The target, an XkdX family protein from Bacillus: MEWFKCIQYCYSWKAYNDEDVAKYVELGKITDIQYKEITGKEYPFPSDVPSGETDEPAGVELNKEG

The starting design, an 82-residue minibinder: LPKAKSPEEAVEAFKSMSPDEIRAALKRMLAKDVPDSEKTRRIIDDLAEKVLRLILRFLKSGDRSPEVLEFMYEAQSLIAAQ

A model of the two together, with the target as the first chain:
């Protein structure tokens, strides 16, 4: 998507921060892979498992089996 | 809005537009295929404003570095795709 290059420039010029780039992923303009290419960081996916009641849940090793 | 054929044409296209016209075009492009909600509208408004300020800054400064020219070209191409 053409947005990738524009976002990459904005980030390099510090016009965008990590959160702003993540917003483009949320809008579906870029992918989590492109987010990583721009920021050098893993995209912070929202967890579907609330912290609390699952036996491991919010990123427990058992959930990572899938 | 016709697609610019070069980075220099993209700069001229932006110069011919008011800040409000540029903002509206950016918001329209950002909103394409995005579910309409209060959250997504806030995200779109925020991102569009940041890009708008950057474009206006480059137009005012006259910056012609290769990176700025490529940015202006890509941004105009995105807007023109609508």
């Amino acid at each position: 998507m053409e947005w990738f290059k524009c976002i990459q420039y904005c980030y390099s010029w510090k016009a965008y921060n990590d959160e702003d780039v993540a917003k483009y992923v949320e809008l579906g303009k870029i992918t989590d892979i492109q987010y990583k290419e721009i920021t050098g960081k893993e995209y912070p996916f929202p967890s579907d498992v609330p912290s609390g009641e699952t036996d491991e849940p919010a990123g427990v090793e058992l959930n990572k089996e899938g | 809005l016709p697609k610019a054929k070069s980075p220099e044409e993209a700069v001229e296209a932006f110069k011919s537009m008011s800040p409000d016209e540029i903002r509206a075009a950016l918001k329209r492009m950002l909103a394409k295929d995005v579910p309409d909600s209060e959250k997504t509208r806030r995200i779109i408004d925020d991102l569009a404003e940041k890009v708008l300020r950057l474009i206006l800054r480059f137009l005012k400064s006259g910056d012609r570095s290769p990176e700025v020219l490529e940015f202006m070209y890509e941004a105009q191409s995105l807007i023109a795709a609508q």

The site on the target was mostly helical. It offered aromatic side chains (W3, Y9, W13, Y16 and Y24), further nonpolar surface (C6, C10 and L27), and charged residues including E2, K5, D20, K23, E26 and K29. The binder met it with helices 2, 3 and 4 and one loop.

All structures and outcomes here were computed, not measured. Each candidate was built from the incumbent, the best design up to that point, and compared with it.

## Candidate 1: K39R

K39R, in helix 3, made predicted binding stronger and was carried forward. Lysine and arginine both formed a salt bridge with the target's E26. Arginine's broad guanidinium group may have met the carboxylate at a better angle, but the contacts alone did not explain the gain.

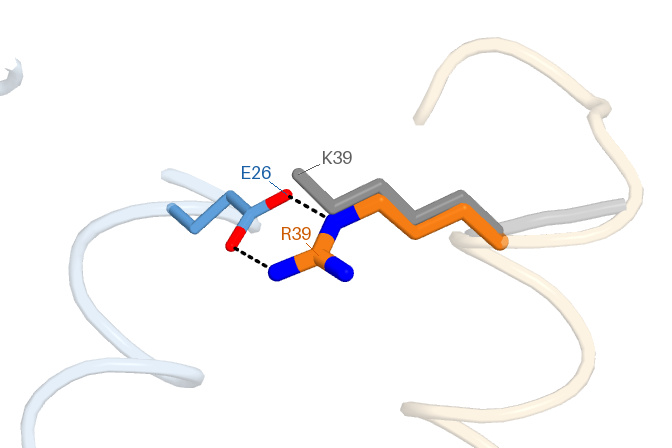
K39R beside target E26, with the old side chain in gray, the new one in orange and the target in blue. Dashes in these pictures mark polar contacts in a single prediction; the discussion ignores those that don't recur across predictions.

## Candidate 2: F58W and L78A

Pairing F58W in helix 3 with L78A in helix 4 was superior by the score, and both edits stayed. W58 lay against target W13, as phenylalanine had. A78 gave up target E2 and C6 but kept W3, which the binder's V51 and A75 now reached too. The smaller residue may have let the helices settle around W3, though neither edit was tested alone.

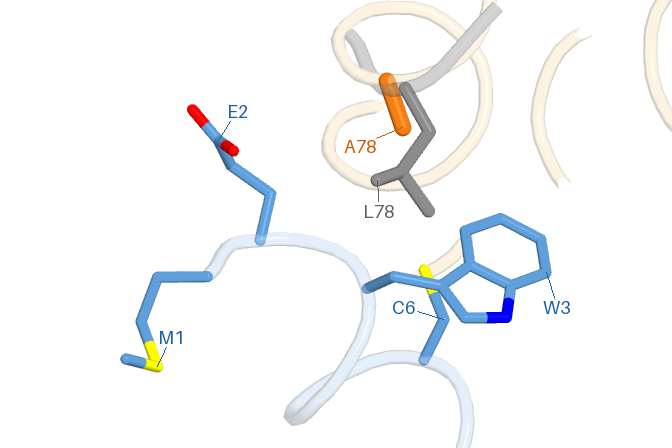
L78A with target residues E2, W3 and C6.

## Candidate 3: V51L

With V51L in helix 3, the modelled interaction got much weaker. Valine had touched target W3 and Y16, whereas leucine reached only Y16, and the binder's L47 lost its backbone hydrogen bond to that tyrosine. The space was probably too tight for a longer side chain.

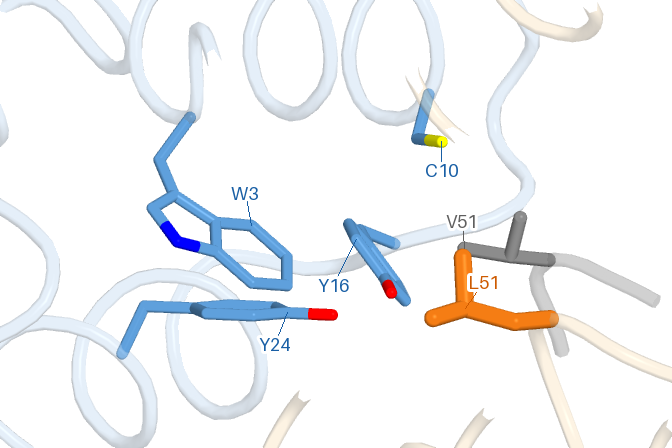
V51L among target residues W3, C10, Y16 and Y24.

## Candidate 4: L26A

L26A, in helix 2, was expected to hurt binding. Leucine had rested against target W3, while alanine made no lasting contact. Backbone hydrogen bonds to target K29 and Y16 also disappeared, suggesting that the leucine helped position its surroundings.

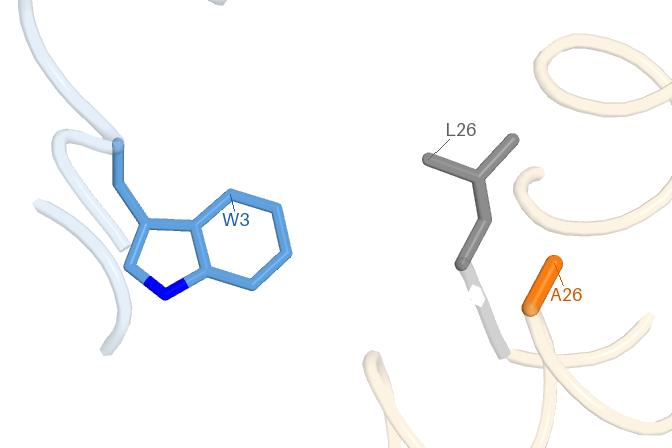
L26A next to the target's W3.

## Candidate 5: E74I

E74I, in helix 4, was predicted to stabilize the complex and joined the incumbent. Glutamate had leaned only on target K5, but isoleucine touched E2, K5 and C6. A nonpolar branch plausibly suited the cysteine and the carbon stems of the charged residues, while also removing a negative charge near E2.

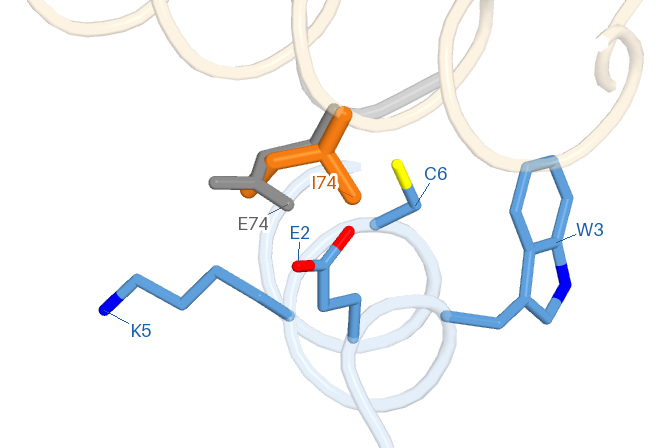
E74I with target residues E2, W3, K5 and C6.

## Candidate 6: L47Y and E67D

Together, L47Y in helix 3 and E67D in helix 4 were far inferior by the score. Y47 made a hydrogen bond to the backbone of target D20 but lost leucine's packing and backbone hydrogen bond with Y16. D67 still touched target Y9. That made the bulkier residue at 47 the likelier cause, without proving it.

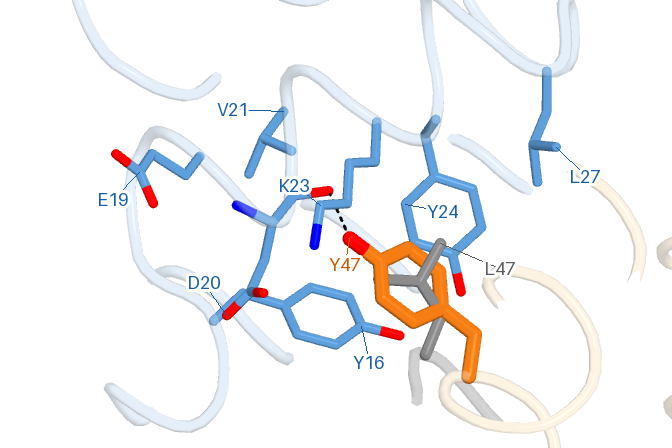
L47Y amid target residues Y16, D20, K23 and Y24.

## Candidate 7: V68W

Predicted binding was weaker with V68W in helix 4. The new ring touched target W13, as valine had, but the binder's L54 and W58 both lost their hold on it. One large side chain appeared to crowd out its partners.

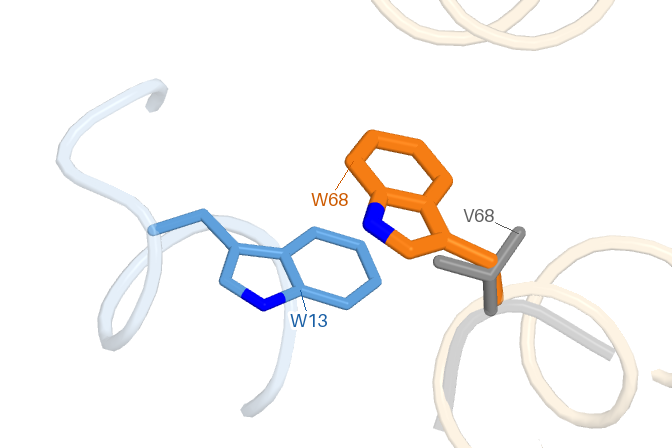
V68W beside the target's W13.

## Candidate 8: V51T and L54F

The helix 3 edits V51T and L54F were predicted to destabilize the complex severely. T51 replaced nonpolar contact with target Y16 by a hydrogen bond, and F54 added target A15 to C10 and W13. Meanwhile, the binder's L47 lost Y16 altogether. Either the added polarity or the added bulk could have disturbed the fit along this target loop.

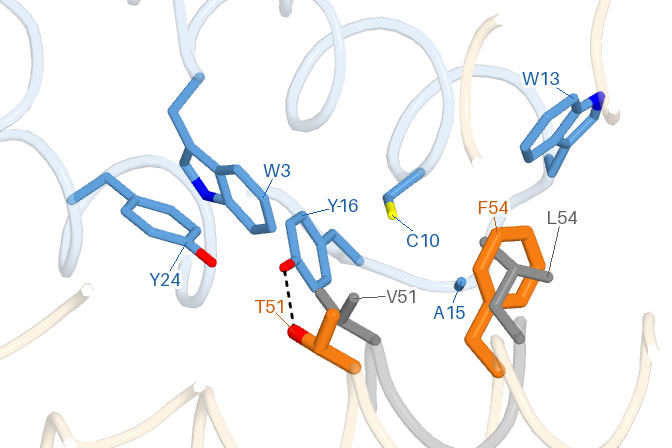
V51T and L54F with target residues W3, C10, W13, A15 and Y16.

## Candidate 9: A75L

A75L, in helix 4, left predicted binding much weaker. Leucine touched target C6 in place of W3, and the binder's V51 and A78 lost W3 as well. Alanine's small size had probably allowed the close approach to that ring.

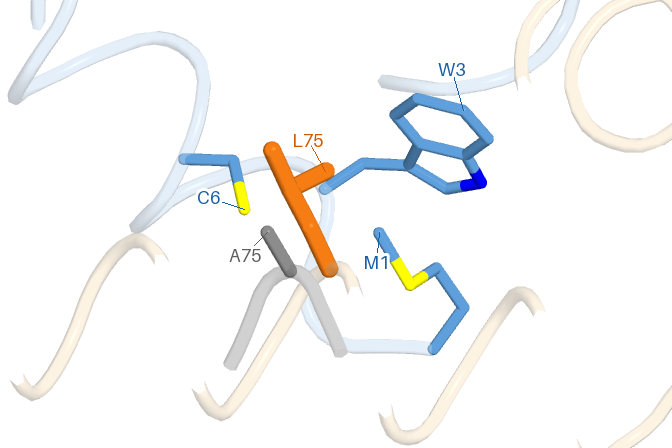
A75L near target residues M1, W3 and C6.

## Candidate 10: L30W and F71I

The modelled interaction got far weaker when L30W in helix 2 was combined with F71I in helix 4. W30 preserved leucine's contacts with target W3, Y24 and K29. I71 kept target C6, Y9 and W13 but missed C10. Suspicion fell on position 71, although this pair could not separate the effects.

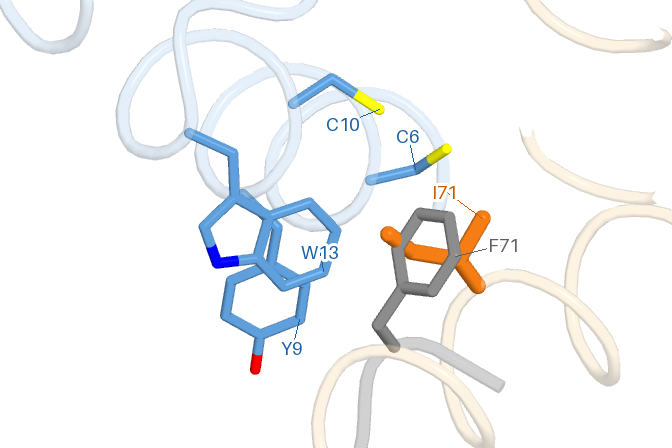
F71I with target residues C6, Y9, C10 and W13.

## Candidate 11: L26P and E67Q

L26P in helix 2 plus E67Q in helix 4 was expected to hurt a great deal. L26 had only grazed target W3 in this incumbent, and proline made no steady contact. Q67 kept target Y9 and added W13. Proline lacks the backbone NH that helices use for hydrogen bonding, so a distorted helix 2 was a plausible cause.

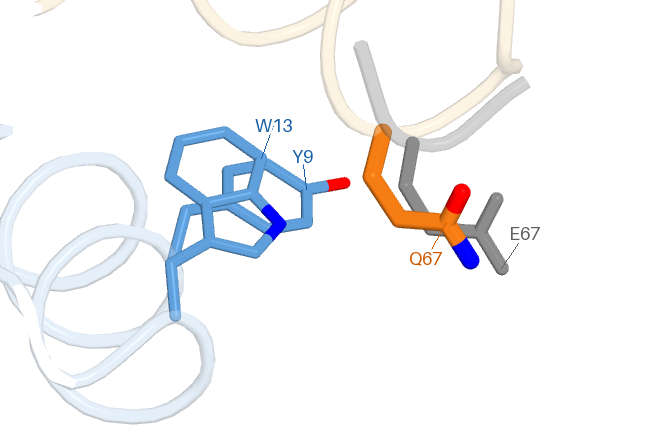
E67Q beside target residues Y9 and W13.

## Candidate 12: F71Q

By the score, F71Q in helix 4 was greatly inferior. Glutamine stayed near target C6 and C10 but lost Y9 and W13. A flexible polar side chain seemed a poor replacement for a ring that had engaged both aromatics.

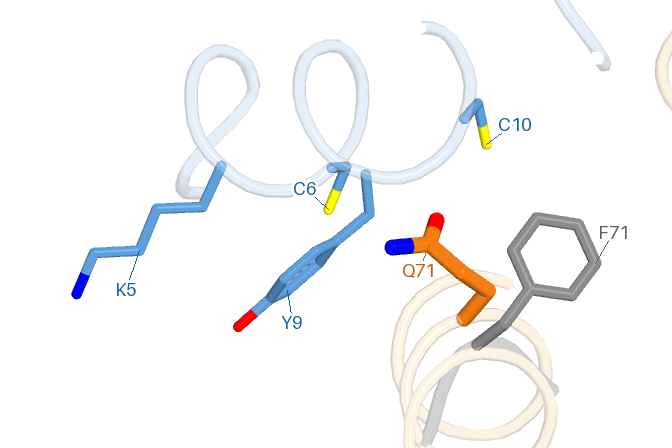
F71Q with target K5, C6, Y9 and C10, the old binder overlaid on the new pose.

## Candidate 13: R39K and M72F

R39K in helix 3 and M72F in helix 4 left predicted binding essentially unchanged, so the incumbent stayed. The salt bridge to target E26 survived, and neither residue at 72 held a steady target contact. Given arginine's earlier advantage, the edits may have offset each other, but the contacts could not settle that.

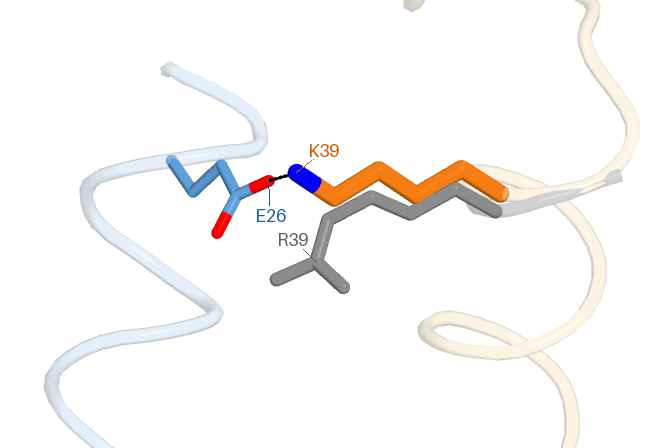
R39K next to the target's E26.

## Candidate 14: L47A

L47A, in helix 3, was predicted to destabilize the complex. Leucine had nestled among target Y16, D20 and Y24, whereas alanine merely brushed the tyrosines and lost the backbone hydrogen bond to Y16. The binder's V51 and L54 also shed contacts, as though leucine had anchored this stretch of helix.

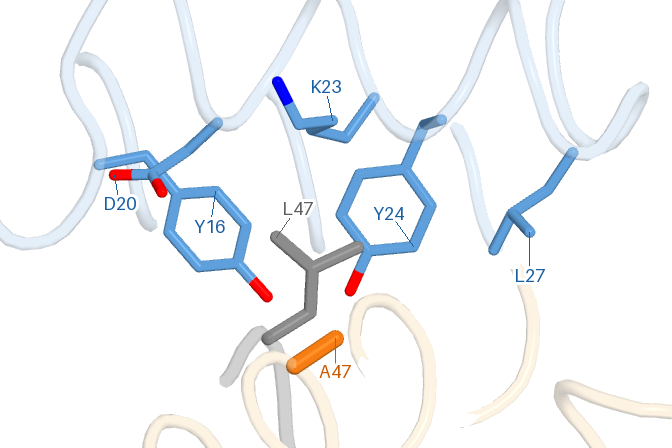
L47A among target residues Y16, D20, K23 and Y24.

## Candidate 15: F71I

On its own, F71I made the modelled interaction much weaker. Isoleucine again missed target C10, and backbone hydrogen bonds to target K29 and Y16 were lost elsewhere. This helix 4 edit was therefore enough to cause a large drop without L30W, perhaps because a compact branch could not span the same surface as a ring.

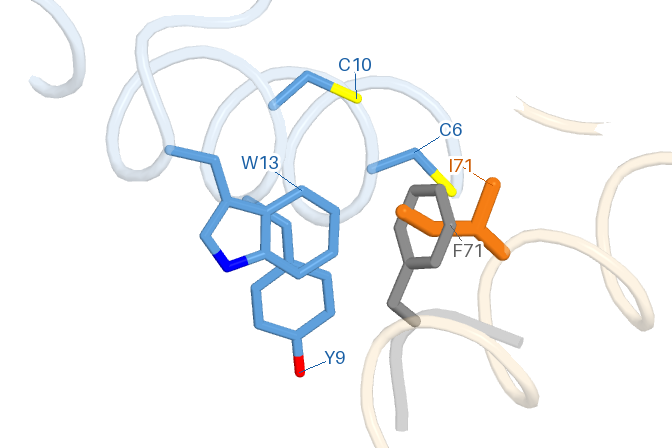
F71I facing target residues C6, Y9, C10 and W13.

## Candidate 16: E70D

E70D, in helix 4, was about level by the score and was not kept. Both acids lay against target Y9 and formed a hydrogen bond with it. The shorter one apparently reached well enough, despite some lost packing elsewhere.

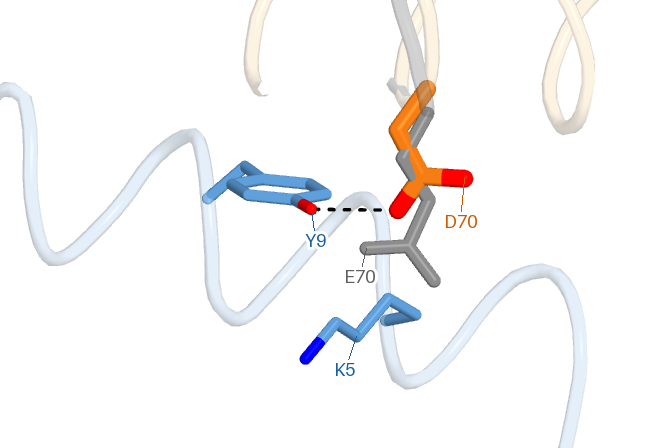
E70D with target residues K5 and Y9.

## Candidate 17: L26P and L47F

Predicted binding was far weaker with L26P in helix 2 and L47F in helix 3. Proline again gave up the light contact with target W3. F47 retained leucine's neighbors and added target K23, but lost the backbone hydrogen bond to Y16. Helix distortion, crowding or both could have been responsible.

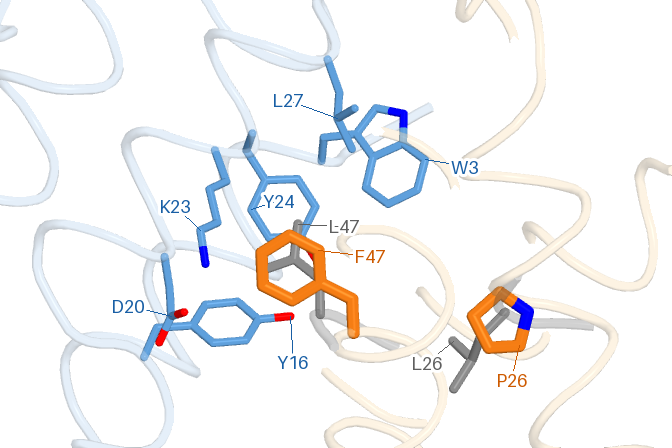
L47F and L26P with target residues W3, Y16, D20, K23 and Y24.

## Candidate 18: F71L

F71L, in helix 4, was expected to hurt binding badly. Like isoleucine, leucine touched target C6, Y9 and W13 but not C10. Being hydrophobic did not seem sufficient: of the residues tried here, only phenylalanine covered the whole patch.

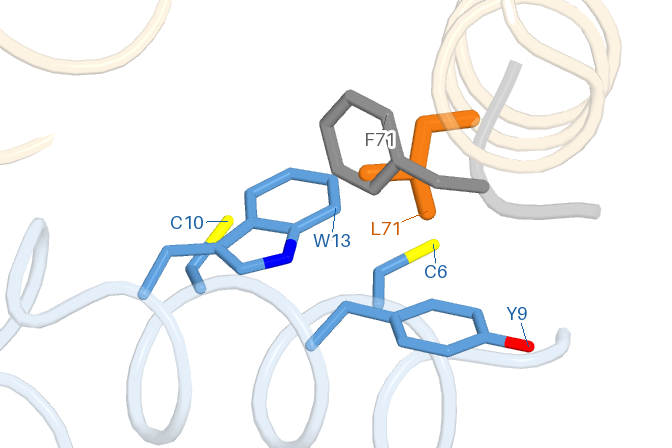
L71 and the original ring of the F71L edit beside target C6, Y9, C10 and W13.

## Candidate 19: L47V and E70I

Combining L47V in helix 3 with E70I in helix 4 was predicted to destabilize the complex sharply. V47 touched target K23 and Y24 but lost Y16 and D20. I70 stayed against target Y9 without the hydrogen bond. Each edit removed an interaction, so the loss could not be assigned to either.

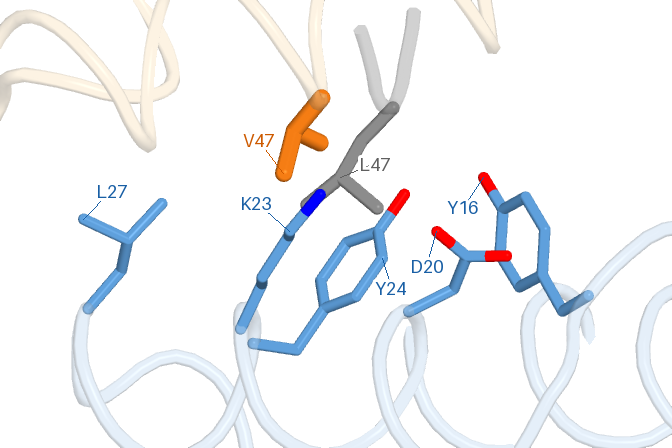
L47V among target residues Y16, D20, K23 and Y24.

## The resulting design

The best design overall was candidate 5, carrying K39R, F58W, E74I and L78A. It was far superior to the start by the score, and its interface was predicted with confidence.

Its sequence: LPKAKSPEEAVEAFKSMSPDEIRAALKRMLAKDVPDSERTRRIIDDLAEKVLRLILRWLKSGDRSPEVLEFMYIAQSAIAAQ

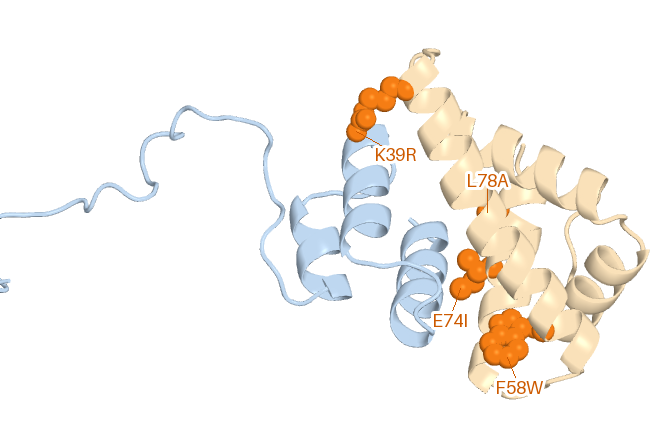
The whole final complex, with the target in pale blue, the binder in pale orange and side chains that differ from the start as orange spheres.

## What this target wants

The predictions favored a closely fitted nonpolar core. The clearest preference was for phenylalanine at binder position 71, spanning target C6, Y9, C10 and W13. Leucine at 47 and valine at 51 suited the surface around target Y16. Target W3 was best accommodated with leucine at 26 and alanine at 75. Alanine at 78, also against W3, and tryptophan at 58, against W13, were supported only as a pair.

Near the target's charged residues, the models favored isoleucine at 74 against E2, K5 and C6, and arginine at 39 opposite E26. Either acid at 70 could supply the hydrogen bond to target Y9.

The predictions argued against extra bulk at binder positions 51, 68 and 75, against trimming 26 or 47 to alanine, against losing the ring at 71, and probably against proline in helix 2. Many inferior candidates also lost the backbone hydrogen bonds to target Y16 or K29, so a new contact is unlikely to be favored if it comes at their expense.